A tryptophan in a loop near the N-terminus is the most distinctive residue of the site on this target, a RelE/ParE family toxin of a type II toxin-antitoxin system from Methylococcaceae. The binder is a helical minibinder of 63 residues. All structures and binding effects here come from computation, not measurement.

Target sequence: MPQVIWSHEALDDLARLVNFLEEKSSPTAKKARKAIIEATKIIEQFPESGKIIYENPKTWEVYAEFGRSAYVVRYRVKANGNAVILRVWHGKENR

Starting binder sequence: MDFEYLKKFKGMSPEEIFKELEKEGIKRYKKYKKVYKKIGFDPEDLKRNLKELAKEIYEEIVQ

Computed backbone of the complex, before any changes:
Amino acid sequence: MPQVIWSHEALDDLARLVNFLEEKSSPTAKKARKAIIEATKIIEQFPESGKIIYENPKTWEVYAEFGRSAYVVRYRVKANGNAVILRVWHGKENR
Amino acid sequence: MDFEYLKKFKGMSPEEIFKELEKEGIKRYKKYKKVYKKIGFDPEDLKRNLKELAKEIYEEIVQ
Repeated sequence: MPQVIWSHEALDDLARLVNFLEEKSSPTAKKARKAIIEATKIIEQFPESGKIIYENPKTWEVYAEFGRSAYVVRYRVKANGNAVILRVWHGKENR
Repeated sequence: MDFEYLKKFKGMSPEEIFKELEKEGIKRYKKYKKVYKKIGFDPEDLKRNLKELAKEIYEEIVQ
């Protein structure tokens, strides 16, 4: 069964994002956590549904829309179907 | 995971890589404990994740 595996960098990214939001608004932090986790469930079930941003090695992104921006989850898919989450970040506000 | 990060594991078995990841993971868990608890990522989840990550790193360096 395919799995989502977190790199250390991605766990650091997630922790920083959630911690920053918790200092501002606990309800907002909860919504952000849920959006990111939901994106990772999409990756687990449909790893090749993301947007390809690099071809060699093939690297994907999924966007979890959140207010006027999105959280970006960058990952790679291994031959066994597992996805390794490389980075997570909040898209900058830039309209 | 970039090439420079992978170099530190060159020549290691999956178990040796896991031990290195676990040492760093414990430090990170202590630093962000409240956040990990909020996302439902307990120490056993972290251990399981790092064990799989070690396998993926090993496969990447021996390919």

At the start, binder helix 2 lies along the target helix spanning H8 to E22 and reaches target R33. Binder helix 3 covers the loop that holds the tryptophan, target W6, and extends to target strand residues K78 and V84. Each trial mutates the template, meaning the best binder so far.

Trial 1 mutates Y to Q at position 36, which would seem to lower predicted affinity for the target. The tyrosine, in helix 2, only grazes target L11, and the glutamine makes no lasting contact. Binder L50 also leaves target H8, although binder Y5 moves onto it. With so little direct contact lost at position 36, the ring may matter as hydrophobic bulk that a polar amide cannot supply. The template is unchanged.

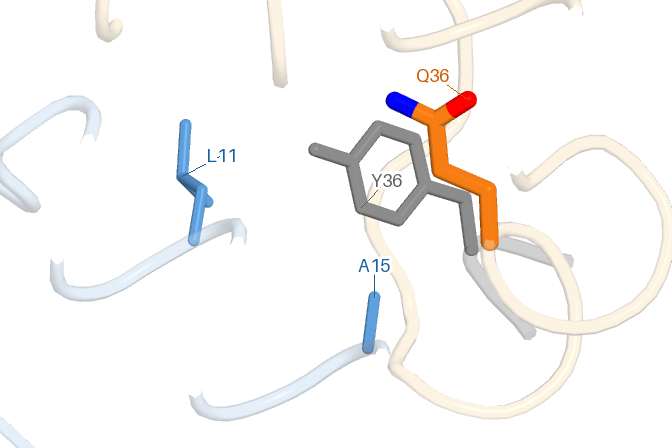
Y to Q at position 36 beside target L11 and A15, with the old side chain gray, the new one orange and target residues blue. These views use one predicted model apiece and draw its polar contacts as dashes; the description keeps to bonds found in a majority of the models.

Trial 2 mutates N to Y at position 49, and the variant, modelled with the target, is seemingly a far weaker binder. The helix 3 asparagine rests against target W6 and hydrogen bonds to its backbone. The variant cannot be placed reliably, so its contacts are unknown, but a large ring probably cannot reproduce the close fit of a small amide. The asparagine stays.

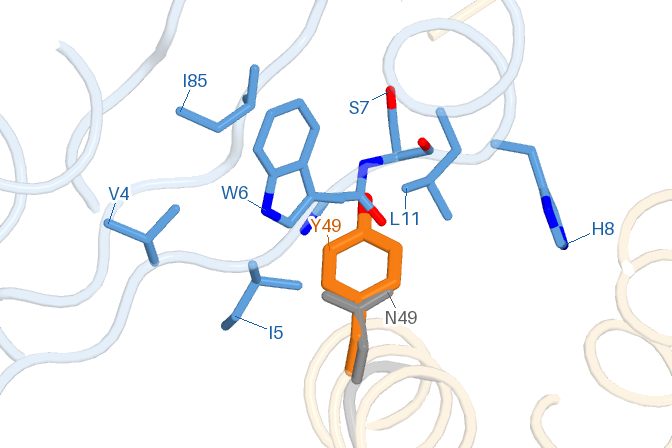
N to Y at position 49, with the variant laid onto the template's pose near target I5, W6, S7 and H8.

Trial 3 combines Y to M at position 36 with E to M at position 56. By the model's reckoning, the variant binds more weakly than the template. Binder M36 reaches target L14, while M56, in helix 3, keeps target K78 and V84 but loses the glutamate's contact with I5 and hydrogen bond to N82. New hydrogen bonds from binder Y32 to target D12 evidently do not compensate. Either mutation could be responsible, and neither is kept.

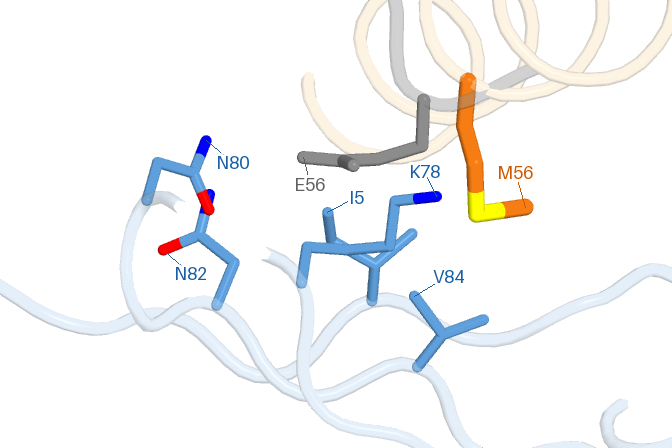
E to M at position 56, with target I5, K78, N82 and V84.

In trial 4, E to H at position 60 appears to reduce predicted affinity. The glutamate, late in helix 3, forms a salt bridge with target K78, whereas the mostly neutral histidine finds no stable partner. The lost charge is a plausible cause, though contacts also shift along helix 2. The mutation is discarded.

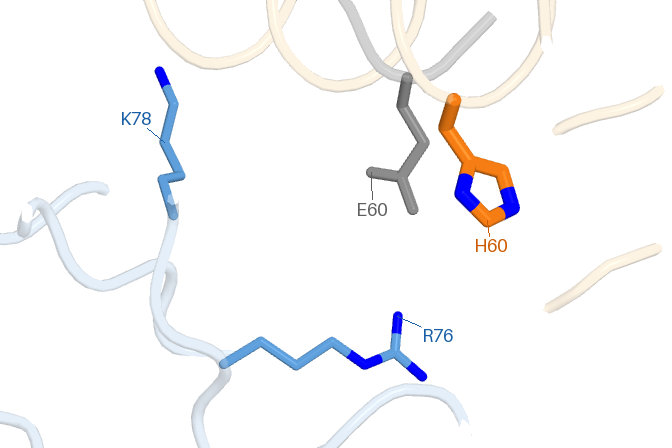
E to H at position 60, with target R76 and K78.

Trial 5 mutates L to K at position 21, giving what seems a weaker binder in the modelled complex. Both residues make a backbone hydrogen bond with target H8, and the lysine adds packing against it. Elsewhere, binder K38 loses its packing against target E22 while other contacts form. The contacts do not clearly explain the decline, and the leucine remains in helix 2.

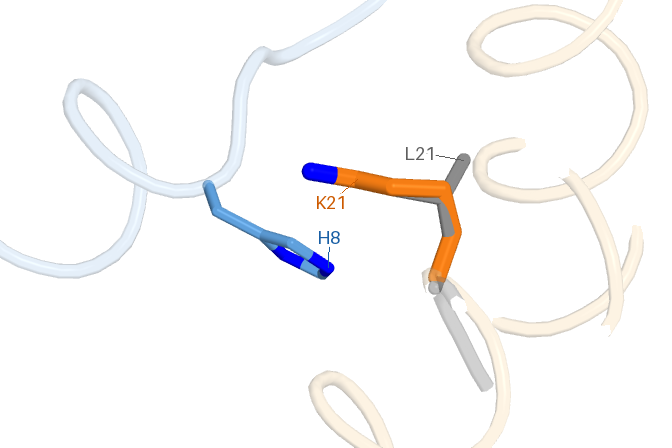
L to K at position 21, with target H8.

Trial 6 mutates M to Y at position 1, and the model rates the variant about as good a binder as the template. The methionine only brushes the target, while the tyrosine lies against target V84 and L86 and makes a backbone hydrogen bond with E9. Contacts from a presumably mobile terminus may yield little net benefit. The template stands.

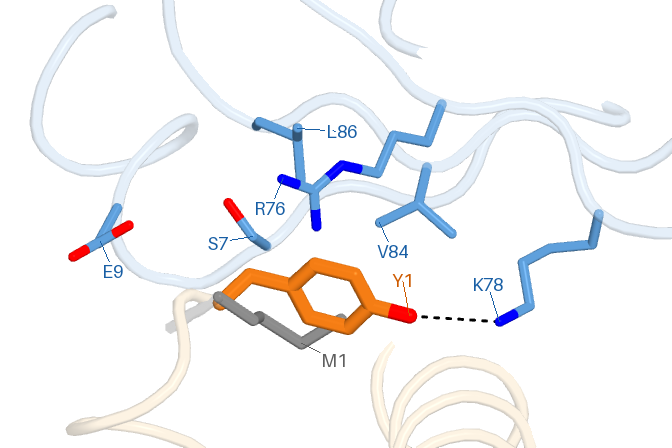
M to Y at position 1, with target E9, V84 and L86.

In trial 7, I to F at position 39 would seem to raise predicted affinity. The isoleucine, near the end of helix 2, touches only target R33. The phenylalanine keeps that contact and extends to target W6, L14, I36 and I37, suggesting that its ring fills a hydrophobic pocket that the shorter, branched side chain leaves largely empty. This variant becomes the template.

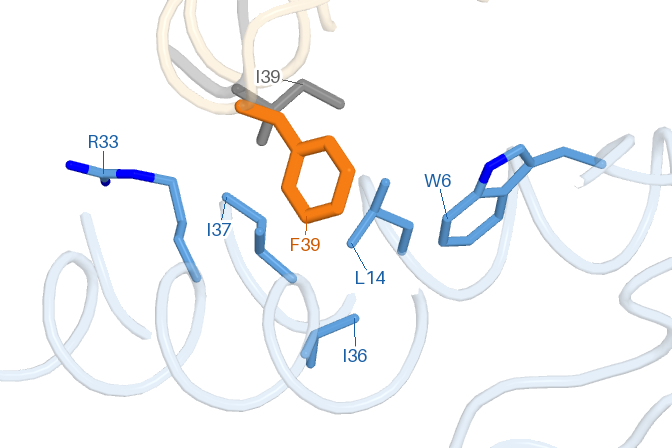
I to F at position 39, with target W6, L14, R33, I36 and I37.

Trial 8 pairs F to R at position 39 with E to A at position 52, and the modelled variant is seemingly a much weaker binder. The arginine abandons the pocket for target V18, a salt bridge with E22 and a hydrogen bond to S26. In helix 3, the alanine touches target I5 as the glutamate does. The vacated pocket is the likelier cause, although the mutations are not tested separately. Both are dropped.

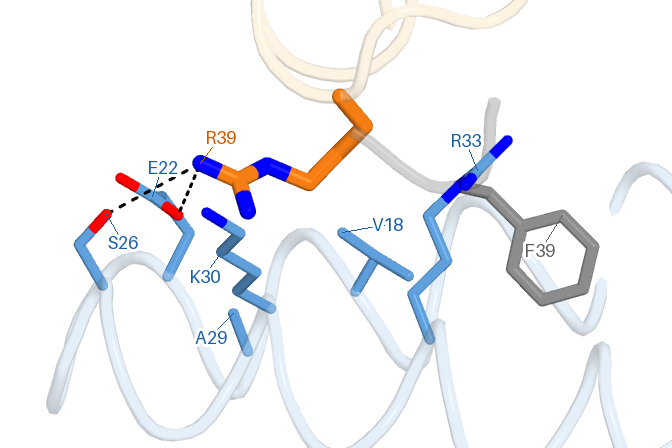
F to R at position 39, with the old binder laid onto the new pose near target V18, E22, S26 and R33.

Trial 9 mutates D to S at position 2, and by the model's estimate the variant binds about as well as the template. The aspartate, in the N-terminal loop, makes a backbone hydrogen bond with target E9 but brings like charges together. Serine removes both the repulsion and the bond, effects that may cancel. The template is retained.

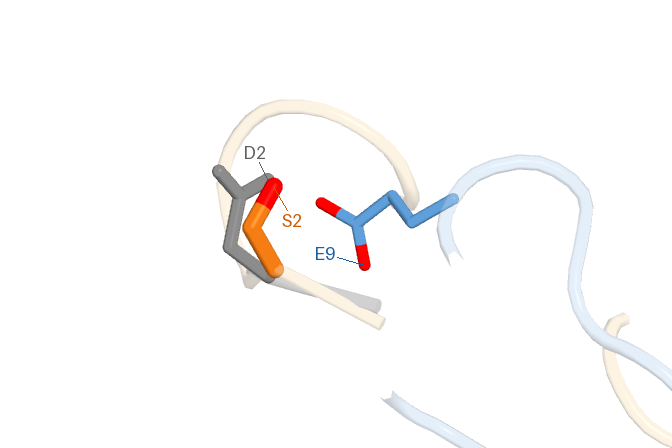
D to S at position 2, with target E9.

In trial 10, E to H at position 56 appears to leave predicted affinity about where it was. Histidine keeps target K78 and V84 but gives up I5 and the hydrogen bonds to N80 and N82, which therefore seem dispensable. The salt bridge to target K78 passes from binder E60 to E59. The mutation is not adopted.

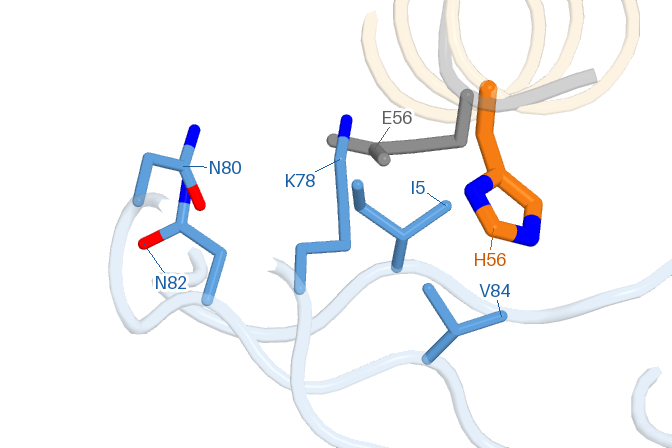
E to H at position 56, with target I5, K78, N80, N82 and V84.

Trial 11 combines V to I at position 35 with F to K at position 39. Modelled in complex, the variant seems a far weaker binder. The isoleucine, in helix 2, keeps target V18 but loses N19, and the lysine holds no steady contact in place of the ring's pocket packing. As with arginine, the cost of burying a charge is the likely explanation, though position 35 may contribute. Neither mutation is kept.

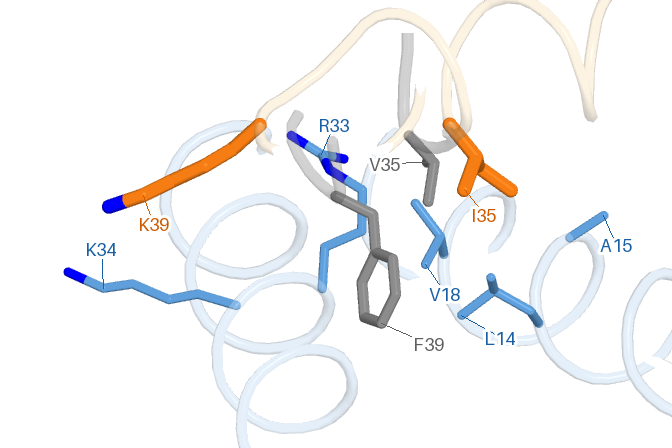
F to K at position 39 and V to I at position 35, with the old binder laid onto the new pose near target L14, V18 and R33.

Trial 12 mutates F to M at position 39, and the model judges the variant roughly equal to the template as a binder. Methionine reaches target L14, R33 and I37, though not W6 or I36. A long, flexible hydrophobic chain apparently fills enough of the pocket to stand in for the ring. The template keeps F39.

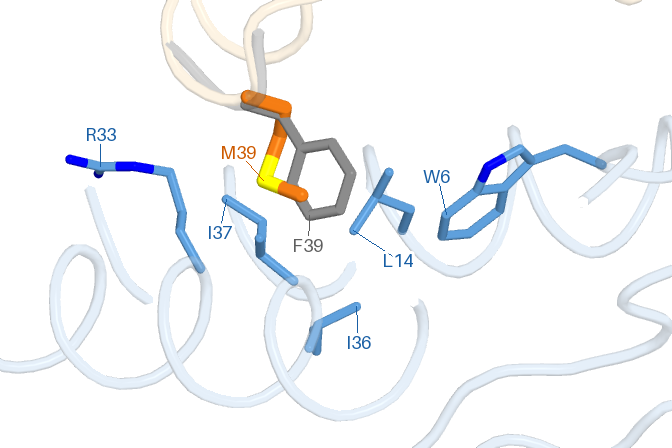
F to M at position 39, with target W6, L14, R33, I36 and I37.

In trial 13, Y to L at position 5 together with Y to Q at position 32 would seem to lower predicted affinity. In helix 1, the leucine loses the tyrosine's contact with target H8 and merely skims E9. In helix 2, the glutamine keeps target A15 and trades packing against N19 for a hydrogen bond. Loss of either aromatic surface could account for the result, and both tyrosines stay.

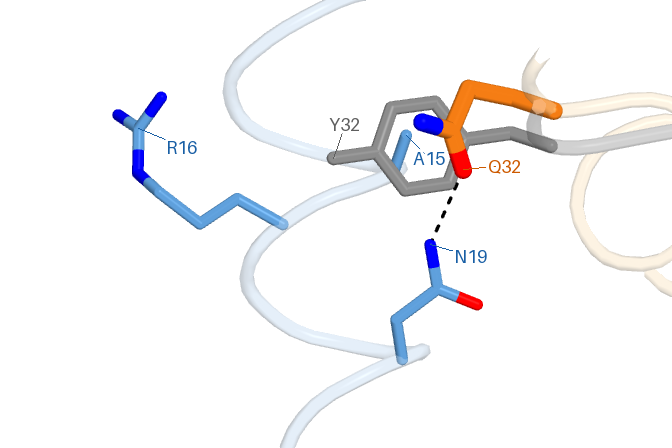
Y to Q at position 32, with target A15, R16 and N19.

Trial 14 mutates L to K at position 53, and the variant, as modelled, seems to bind far more weakly. The helix 3 leucine sits against target I5 and S7, on either side of the tryptophan. No dependable binding pose emerges with lysine, perhaps because its charge is poorly tolerated in this closely packed spot. The mutation is rejected.

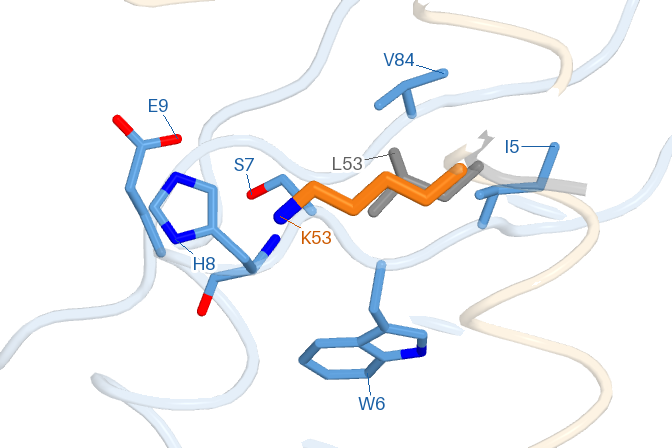
L to K at position 53, with the variant laid onto the template's pose near target I5, W6 and S7.

Trial 15 joins E to H at position 56 with E to W at position 60. By the model's reckoning, this binder is weaker than the template. The histidine again keeps target K78 and V84, while the tryptophan exchanges the K78 salt bridge for contact with target P57. Since the histidine alone is neutral in trial 10, the tryptophan is implicated. Binder E59 takes over the bridge in both trials, so the cause may instead be the reduced negative charge or binder F39 slipping off target W6. The template is unchanged.

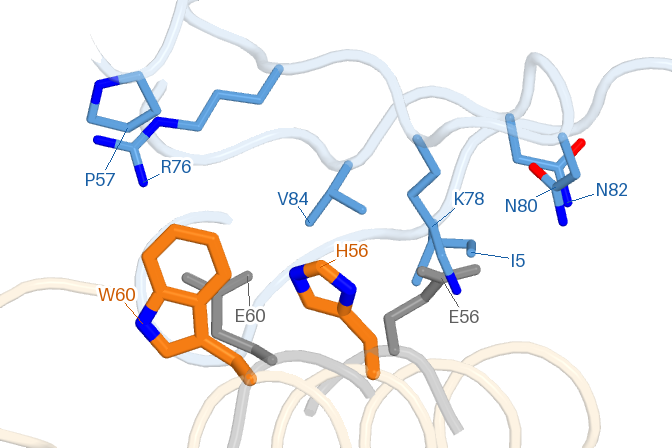
E to H at position 56 and E to W at position 60, with target P57, K78 and V84.

In trial 16, Y to F at position 36 appears to increase predicted affinity. In the current template, the tyrosine touches target L11 and A15 and hydrogen bonds to the L11 backbone, whereas phenylalanine retains only A15. The contacts alone do not explain the gain. A ring without a hydroxyl may be cheaper to bury, and a preference for such a ring would also fit the glutamine and methionine results. The new template carries F36 and F39.

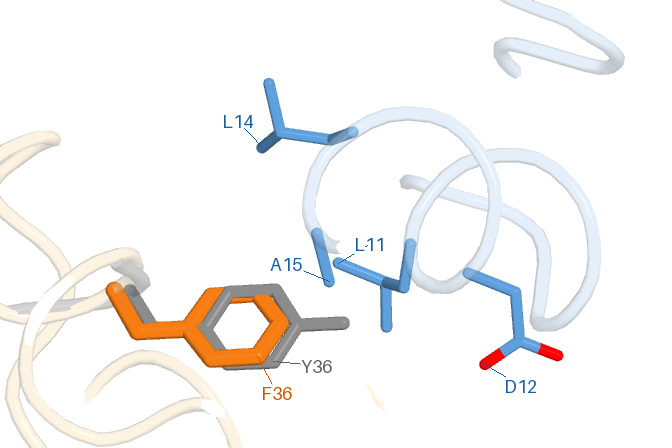
Y to F at position 36, with target L11, D12, L14 and A15.

Trial 17 repeats D to S at position 2 on this template, and the modelled variant is seemingly no different as a binder. Here the aspartate scarcely reaches target E9 and the serine makes the backbone hydrogen bond, the reverse of trial 9. That bond therefore seems to count for little, and the aspartate remains.

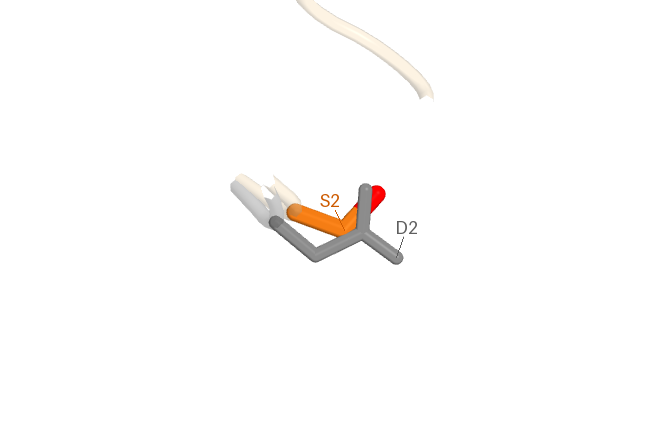
D to S at position 2, with no target residue near enough to be drawn.

Trial 18 combines R to L at position 28 with E to V at position 56, and the model rates the variant a stronger binder than the template. In helix 2, the leucine keeps target L11 and replaces the arginine's salt bridge to D12 with packing. The valine retains only target V84, giving up I5, K78 and a hydrogen bond to N80. Compact nonpolar side chains may cost less to desolvate and immobilize than long charged ones, but neither mutation can be credited alone. Both are carried forward.

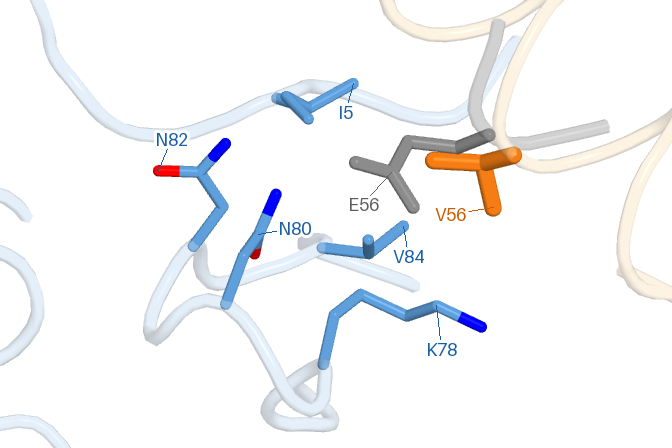
E to V at position 56, with target I5, K78, N80 and V84.

The best design overall is that of trial 18, carrying R to L at position 28, Y to F at position 36, I to F at position 39 and E to V at position 56. It is predicted to bind far better than the starting design, and its interface is modelled with confidence.

Final binder sequence: MDFEYLKKFKGMSPEEIFKELEKEGIKLYKKYKKVFKKFGFDPEDLKRNLKELAKVIYEEIVQ

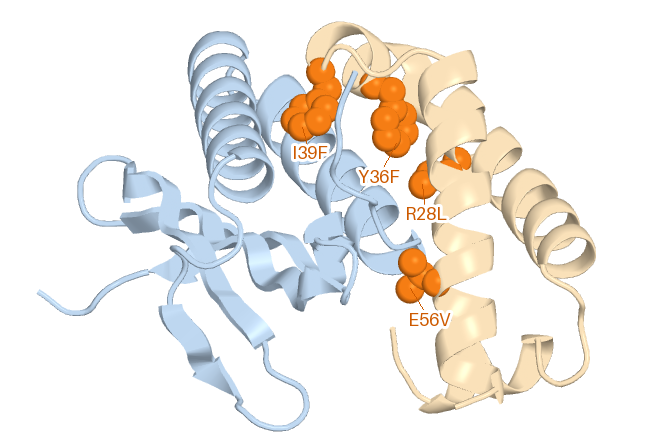
The whole final complex, with the target pale blue, the binder pale orange and the side chains that differ from the start as orange spheres.

Against this target, the predictions favor an interface carried by binder positions 39, 49 and 53. Position 39 calls for a hydrophobic side chain with reach, phenylalanine or methionine, in the pocket around target L14, R33 and I37. Asparagine suits position 49, where it bonds to the backbone of target W6, and leucine suits position 53, against target I5 and S7. Around these, the predictions prefer phenylalanine at 36, leucine at 21, glutamate at 60, the tyrosines at 5 and 32 taken together, and leucine at 28 paired with valine at 56. The mutations tried at positions 1 and 2 make little difference. The changes to avoid most are a positive charge at 39 or 53 and a bulky ring at 49, and an added contact or hydrogen bond does not by itself signal higher predicted affinity.